The target is the ribosome assembly RNA-binding protein YhbY from Gammaproteobacteria.

Target sequence: MALNAKQKKYLKGLGHTLSPVVTVADKGLTENVMLAIEEALDFHELIKVKVRQQRDARTDTYTEICDKTNAMLVNTIGMVLLIYRPSDKNKVELPGFKSL

Starting binder: QYFSKAQFEALMDQAEDAVLADYPNAVAIYRYEIKDGLYSLTKLEFKDENGNQLSSKYMPPFEEQ

Structure prediction before any mutation:
Amino acid sequence: MALNAKQKKYLKGLGHTLSPVVTVADKGLTENVMLAIEEALDFHELIKVKVRQQRDARTDTYTEICDKTNAMLVNTIGMVLLIYRPSDKNKVELPGFKSL
Amino acid sequence: QYFSKAQFEALMDQAEDAVLADYPNAVAIYRYEIKDGLYSLTKLEFKDENGNQLSSKYMPPFEEQ
């Protein structure tokens, strides 16, 4: 499941007004952090997660979040990760995503 | 109380700085609403690495003191 450039641009536009719903500290992804991210993805589909780690560690944390949740990376700006995962809530209408 | 997006996120940073000074592995979980382009906190939870709820004394000045 990968986003093309048009889909990323669309989701970045939708994400502009969002603020983070979860902030992760240096020790990263505890079970409770992962549960919070999962619930937010199920309900909102498109969320921001703030990762308060040094730059060197953030890339690994972003990768782990996406791997464990099966969310797709949309964008990163500084310490903020924007991710998308469709759910049965149909909160976000993404052109071309559901074609198989 | 409602804030601009920039003010709201600055208050989040303030609260996180305070809790992380005492609990370096804390996680913050926010619920908020947006009304007329302004942001208001509806729920904030700080939890330690074991999932225990941390004291409300780390609640930021989302409410003027």
């Amino acid at each position: 499941m990968a986003l093309n450039a048009k889909q990323k641009k669309y989701l970045k536009g939708l994400g502009h007004t969002l603020s983070p719903v979860v902030t992760v500290a240096d020790k990263g992804l505890t079970e409770n952090v992962m549960l919070a991210i999962e619930e937010a993805l199920d309900f909102h589909e498109l969320i921001k997660v703030k990762v308060r780690q040094q730059r060197d560690a953030r890339t690994d944390t972003y990768t782990e979040i996406c791997d464990k949740t099966n969310a797709m990376l949309v964008n990163t700006i500084g310490m903020v990760l924007l991710i998308y995962r469709p759910s049965d809530k149909n909160k976000v209408e993404l052109p071309g995503f559901k074609s198989l | 109380q409602y804030f601009s997006k920039a003010q709201f996120e600055a208050l989040m940073d303030q609260a996180e700085d305070a809790v992380l000074a005492d609990y370096p592995n804390a996680v913050a979980i926010y619920r908020y609403e947006i009304k007329d382009g302004l942001y208001s906190l509806t729920k904030l939870e700080f939890k330690d690495e074991n999932g225990n709820q941390l004291s409300s004394k780390y609640m930021p000045p989302f409410e003027e003191q």

Nothing here was measured in an experiment: every structure and every effect on binding is a computed prediction.

## Candidate 1

With aspartate in place of Glu9, in the binder's first helix, the modelled interaction got weaker. Glutamate had hydrogen-bonded to target Ser19 and packed against it. Aspartate, one methylene shorter, kept only the hydrogen bond, and binder Met12 also lost touch with target Pro20. The reduced packing may explain the cost. The starting binder remained the parent sequence.

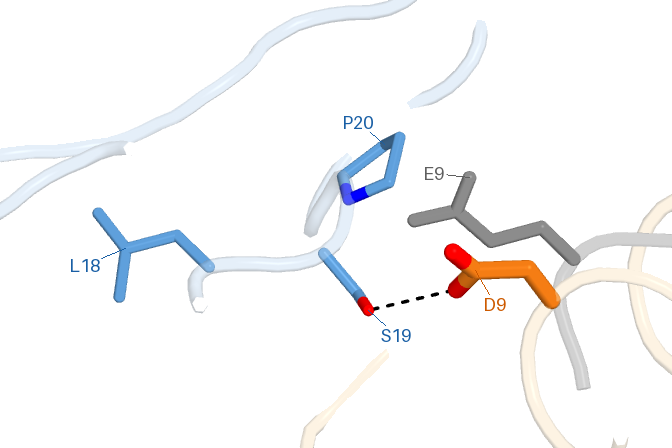
Aspartate (orange) in place of binder Glu9 (gray), with target Leu18, Ser19 and Pro20 in blue. Each close-up shows one of several predicted models, with close polar atoms joined by dashes; a bond that most other predictions lack is treated as absent in the text.

## Candidate 2

Isoleucine in place of Ala28 and phenylalanine in place of Tyr32, both in the binder's first strand, were predicted to diminish binding greatly. Ala28 had paired backbone to backbone with target Thr23, while Tyr32 had rested on target Ser19 and hydrogen-bonded to its backbone. The candidate could not be placed reliably on the target, so the added bulk, the missing hydroxyl or both could have been responsible.

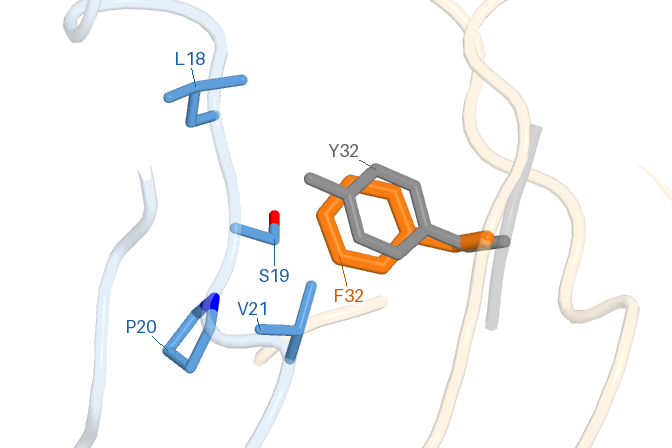
Phenylalanine in place of binder Tyr32, overlaid on the parent's pose, with target Leu18, Ser19, Pro20 and Val21.

## Candidate 3

Combining tyrosine in place of Glu9 with threonine in place of Tyr32 was predicted to be highly deleterious. Both original binder residues had engaged target Ser19, and no dependable pose emerged without them. A bulky ring at one position and a short side chain at the other may have fitted this target loop poorly.

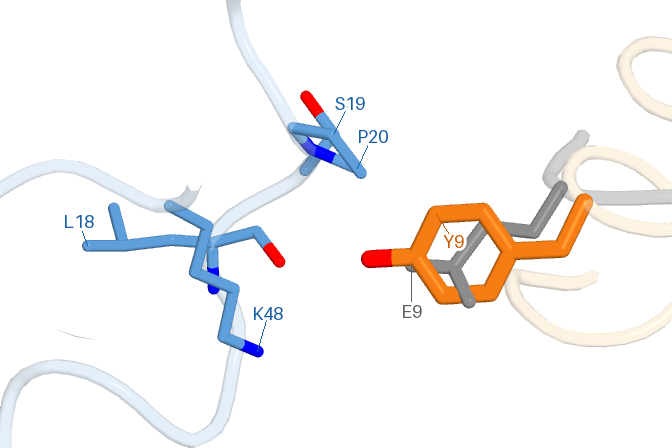
Tyrosine in place of binder Glu9, near target Leu18, Ser19, Pro20 and Lys48.

## Candidate 4

On its own, serine in place of Tyr32 was predicted to be harmful. Serine made no lasting contact, probably being too short to reach target Ser19, and the binder shifted. Binder Lys5 traded its backbone hydrogen bond to target Leu18 for one to target Thr17, but stopped packing there. New contacts from binder Asp13 to target Arg52 and binder Glu16 to target Lys50 apparently did not compensate.

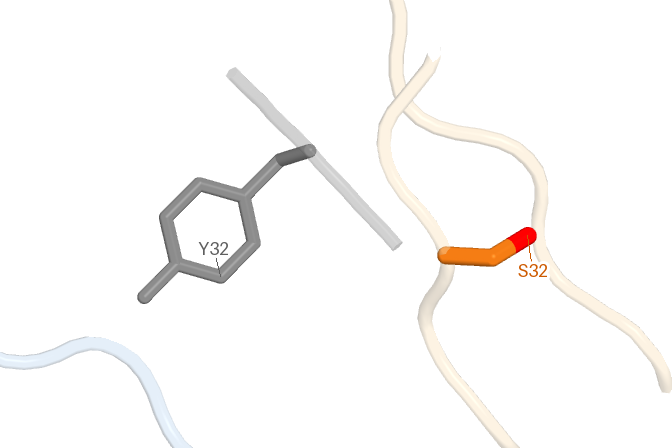
Serine in place of binder Tyr32, with the parent overlaid on the new pose and no target residue close enough to draw.

## Candidate 5

The binder's first helix received phenylalanine in place of Lys5 and valine in place of Met12, and the modelled interaction became much weaker. Lys5 had lain against target Thr17 and hydrogen-bonded to the backbone of target Leu18, while Met12 had touched target Pro20. Removing a positive charge near target Lys48 might have seemed attractive, but the pair yielded no trustworthy pose, and their effects could not be separated.

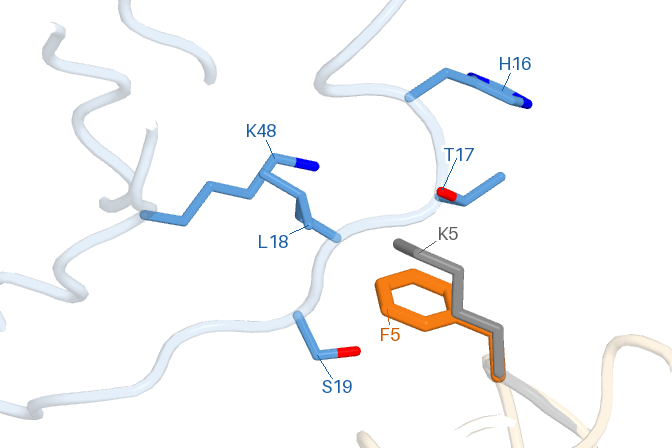
Phenylalanine in place of binder Lys5, overlaid on the parent's pose, with target His16 to Ser19 and Lys48.

## Candidate 6

Histidine in place of Glu16, together with tyrosine in place of Ala28, was predicted to be very harmful. Binder Glu16 had hydrogen-bonded to target Thr23 and formed salt bridges with target Lys50 and Arg52. Histidine lacks that negative charge, and tyrosine might have crowded the strand pairing, though the pose was too uncertain to confirm either idea.

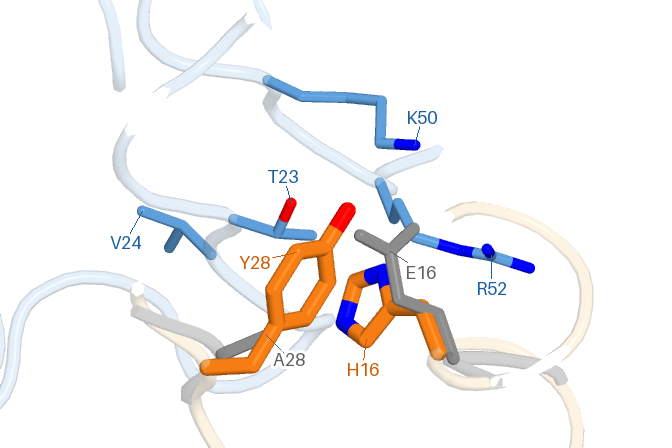
Tyrosine in place of binder Ala28 and histidine in place of Glu16, overlaid on the parent's pose, with target Thr23, Val24, Lys50 and Arg52.

## Candidate 7

This candidate carried glutamate in place of Asp13 and tryptophan in place of Glu16, which were predicted to diminish binding sharply. Both of the original binder acids had paired with target Lys50. No convincing pose was found, plausibly because a large neutral ring suits this basic patch badly, although the longer acid may also have contributed.

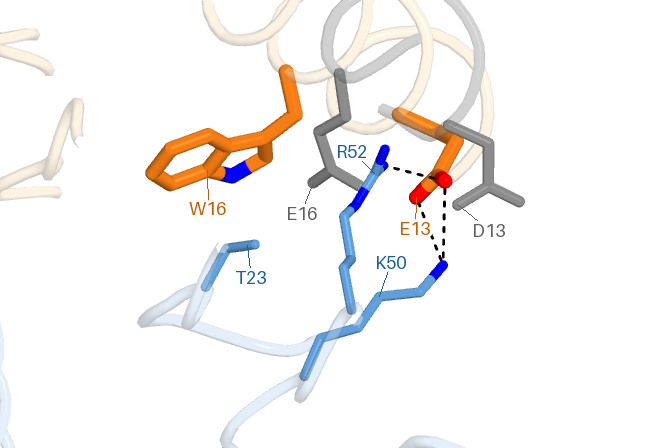
Tryptophan in place of binder Glu16 and glutamate in place of Asp13, with target Thr23, Lys50 and Arg52.

## Candidate 8

Leucine in place of Val27, in the binder's first strand, was predicted to boost binding. Valine had touched only target Val33, whereas leucine also reached Asn32 and Ala36 on the same target helix. The longer nonpolar side chain probably covered that surface more fully. This candidate became the parent sequence.

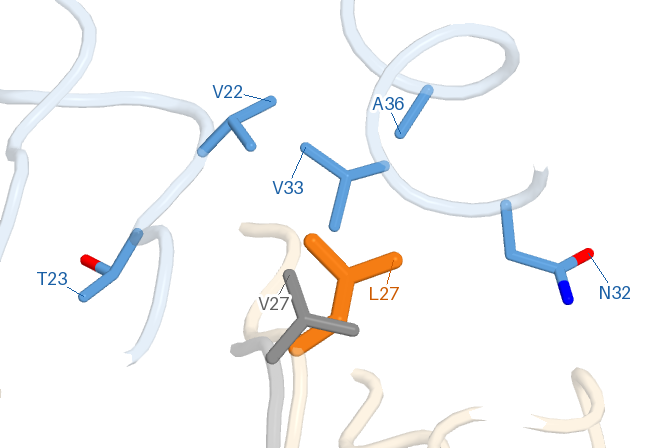
Leucine in place of binder Val27, with target Val22, Thr23, Asn32, Val33 and Ala36.

## Candidate 9

With asparagine in place of Leu27 and arginine in place of Tyr32, the modelled interaction got far weaker. Asparagine hydrogen-bonded to the backbone of target Ala25 but gave up target Asn32 and Ala36. Arginine hydrogen-bonded to target Ser19 without the ring's packing. Elsewhere, binder Arg31 gained a salt bridge to target Glu39, and binder Met12 left target Pro20. The new polar contacts seemed a poor exchange for the lost packing.

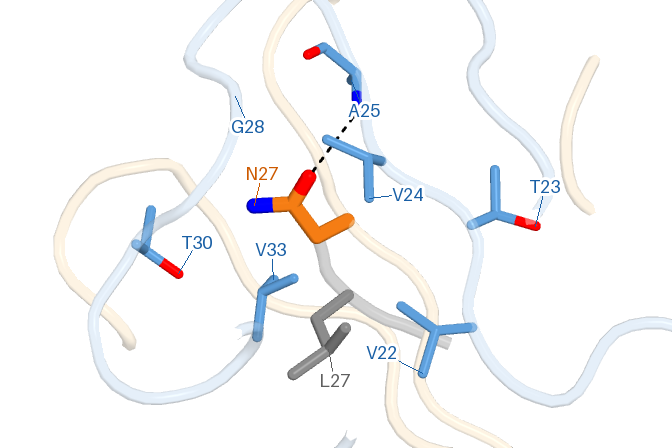
Asparagine in place of binder Leu27, among target residues including Thr23, Ala25 and Val33.

## Candidate 10

Glutamate in place of Ala6 and leucine in place of Ala18 were together predicted to be beneficial. Neither position, both in the binder's first helix, held a steady contact with the target before or after, so the contacts did not explain the gain. Both mutations joined the parent sequence.

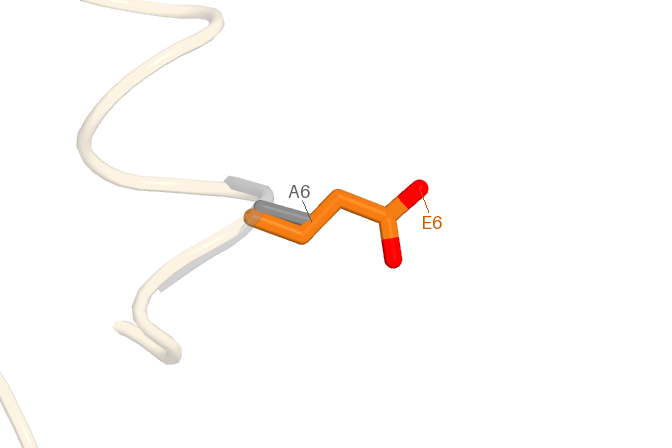
Glutamate in place of binder Ala6, with no target residue near enough to show.

## Candidate 11

Aspartate in place of Glu9, tried on the updated parent sequence, was predicted to be deleterious. It again kept the hydrogen bond to target Ser19 but lost the packing. No other contact was lost this time, suggesting that the shorter reach itself carried a cost.

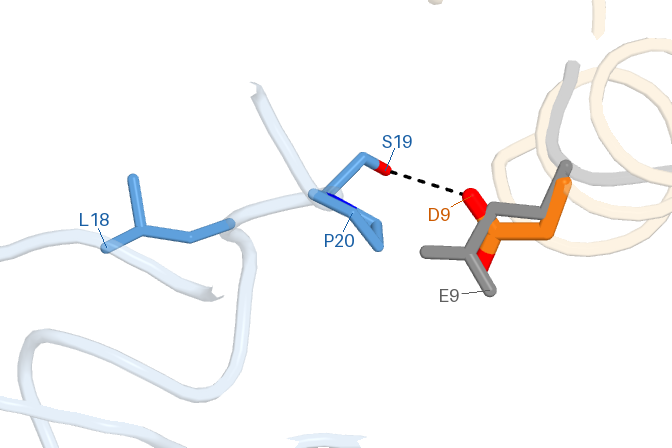
Aspartate in place of binder Glu9, beside target Leu18, Ser19 and Pro20.

## Candidate 12

Pairing aspartate in place of Glu9 with asparagine in place of Met59 made the modelled interaction weaker. Position 59, in the binder's second helix, had no stable target contact in either form. Packing was lost between binder position 9 and target Ser19, binder Met12 and target Pro20, and binder Leu27 and target Ala36, consistent with a looser fit.

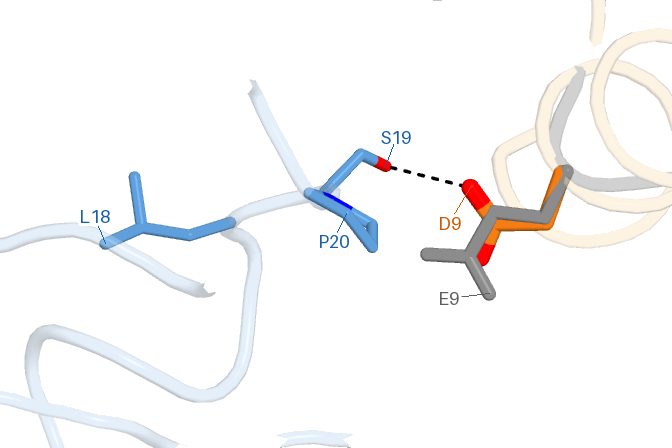
Aspartate in place of binder Glu9, shown with target Leu18, Ser19 and Pro20.

## Candidate 13

Aspartate in place of Glu9 plus aspartate in place of Ser56 was predicted to be strongly deleterious. Binder Asp9 retained just the hydrogen bond to target Ser19, and binder Tyr39 no longer leaned on target Thr17. Position 56, in the binder's second helix, made no persistent target contact either way, leaving the size of the drop largely unexplained.

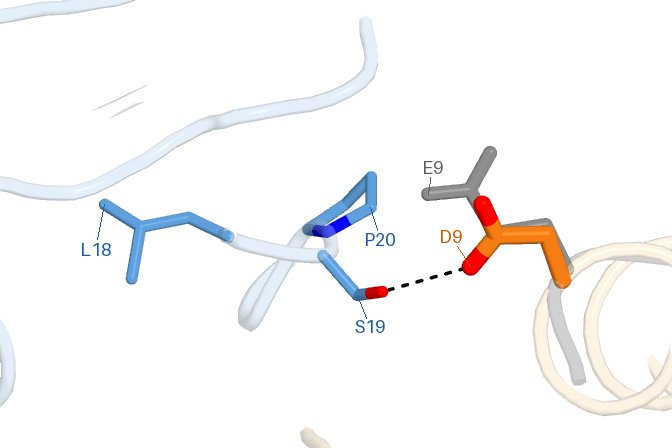
Target Leu18, Ser19 and Pro20 next to aspartate in place of binder Glu9.

## Candidate 14

In a binder loop, threonine in place of Asn50 was predicted to diminish binding. Both side chains merely grazed target Asn32, so the contacts offered no clear reason.

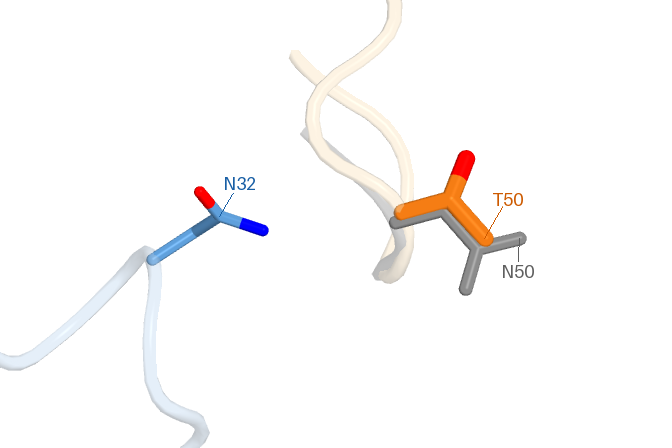
Threonine in place of binder Asn50, with target Asn32.

## Candidate 15

Glutamate in place of Asp13 came with aspartate in place of Ile29, and the modelled interaction was much weaker. Binder Asp13 had formed a salt bridge with target Lys50, and binder Ile29 had sat against target Ala36. Burying a charge at a nonpolar contact is usually costly, but without a reliable pose or either mutation tested alone, the cause stayed uncertain.

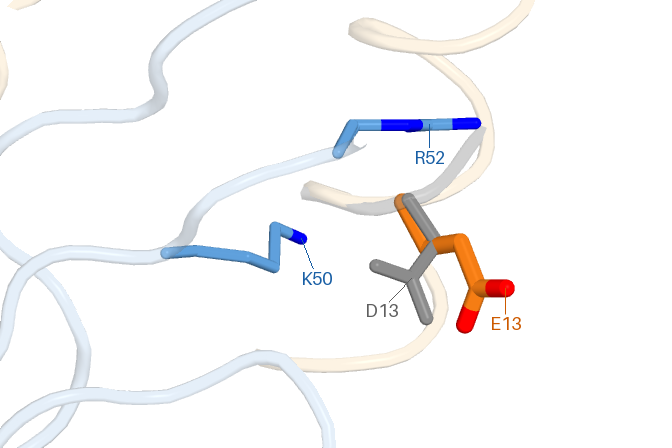
Glutamate in place of binder Asp13, overlaid on the parent's pose, with target Lys50 and Arg52.

## Candidate 16

Aspartate in place of Glu9 plus arginine in place of Pro60 was predicted to be helpful. Binder Asp9 kept only the hydrogen bond to target Ser19, as before. Since that mutation alone had set back the same parent in candidate 11, the gain probably came from Arg60. Neither residue at position 60 steadily contacted the target, but removing a proline may have favored the binder's second helix. Both mutations entered the parent sequence.

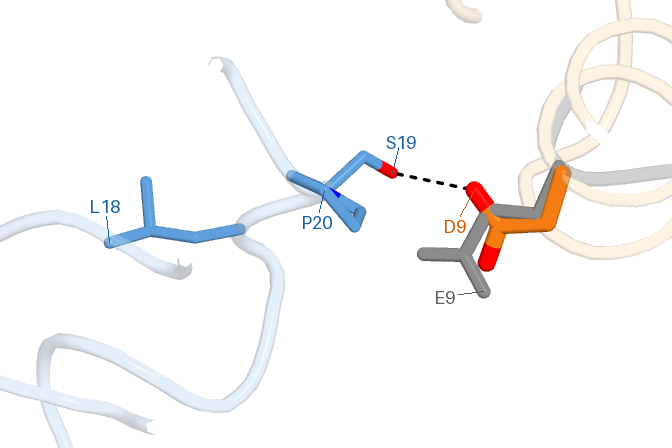
Aspartate in place of binder Glu9, alongside target Leu18, Ser19 and Pro20.

## Candidate 17

The binder's first strand took glutamate in place of Tyr30 and alanine in place of Ile34, a pair predicted to be very harmful. Glu30 preserved the backbone pairing and packing with target Val21, while Ala34 lost a faint contact with target Thr17. Binder Met12 came away from target Pro20, and binder Glu16 gained packing against target Lys50. A carboxylate may be a poorer neighbor for valine than an aromatic ring, though neither mutation was isolated.

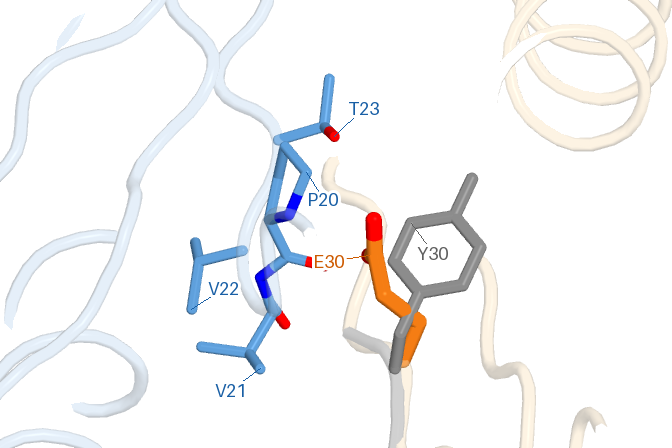
Glutamate in place of binder Tyr30, with target Pro20, Val21, Val22 and Thr23.

## Candidate 18

With tyrosine in place of Asp13 and aspartate in place of Glu16, the modelled interaction weakened greatly. Tyrosine lay against target Arg52 but forfeited the salt bridge to target Lys50. Binder Asp16 still engaged target Thr23 and Lys50, yet no longer formed a salt bridge with target Arg52. Reduced charge pairing across this basic patch was the likely cause.

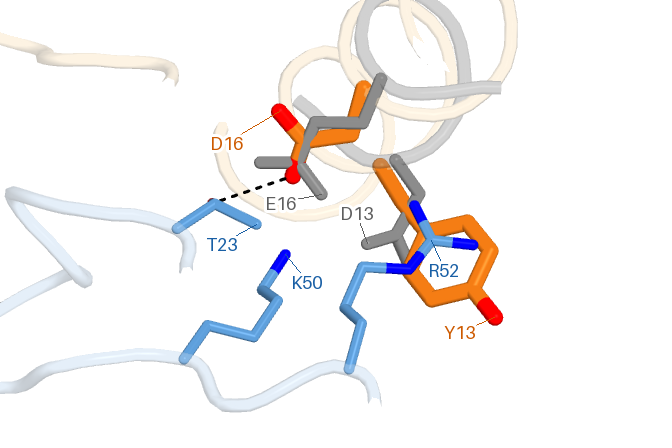
Aspartate in place of binder Glu16 and tyrosine in place of Asp13, with target Thr23, Lys50 and Arg52.

## Candidate 19

Asparagine in place of Leu27 and glutamine in place of Ala28 were predicted to diminish binding severely. Asparagine kept target Val33 and hydrogen-bonded to the backbone of target Ala25, but lost target Asn32. Glutamine maintained the backbone pairing with target Thr23 and added packing there, and binder Arg31 gained a salt bridge to target Glu39. As in candidate 9, losing leucine may have outweighed the additions, but the accompanying mutation could also have mattered.

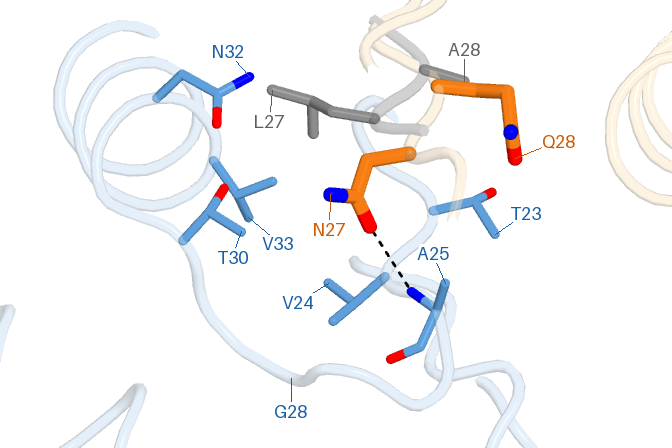
Asparagine in place of binder Leu27 and glutamine in place of Ala28, with target residues including Thr23, Ala25, Asn32 and Val33.

## Overall best design

Candidate 16 was the best design, with a confidently modelled interface and far stronger predicted binding than the starting binder. It differed from the start by Glu6, Asp9, Leu18, Leu27 and Arg60.

Final sequence: QYFSKEQFDALMDQAEDLVLADYPNALAIYRYEIKDGLYSLTKLEFKDENGNQLSSKYMRPFEEQ

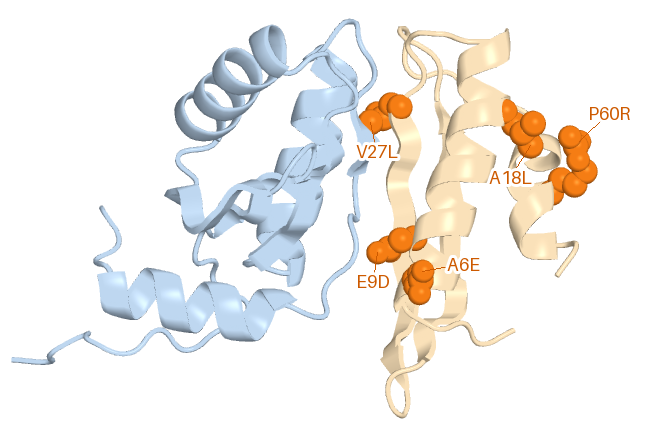
The final complex, with the target pale blue, the binder pale orange and the side chains changed from the start as orange spheres.

## What the predictions favor

The predictions favored a binder strand that paired, through the backbone at positions 28 and 30, with target Thr23 and Val21. The best design had alanine and tyrosine at those positions, with nonpolar Leu27 and Ile29 against the target helix bearing Asn32, Val33 and Ala36. Leucine outperformed valine at binder position 27. At position 32, tyrosine supplied both packing and a hydrogen bond to target Ser19, and every candidate that replaced it fared worse.

On the binder's first helix, the favored arrangement set acidic Asp13, Glu16 and Asp17 opposite target Lys50 and Arg52, while binder Lys5, Phe8 and Met12 lined the target loop from Thr17 to Pro20. Glutamate was preferred at binder position 9 in the single-mutation comparisons, even though the best design carried aspartate. Positions outside the interface also offered predicted gains.

The results argued against removing the acids that face the basic patch, shortening binder Tyr32, or putting polar or charged residues in place of binder Leu27, Ile29 or Tyr30, although much of that evidence came from paired mutations.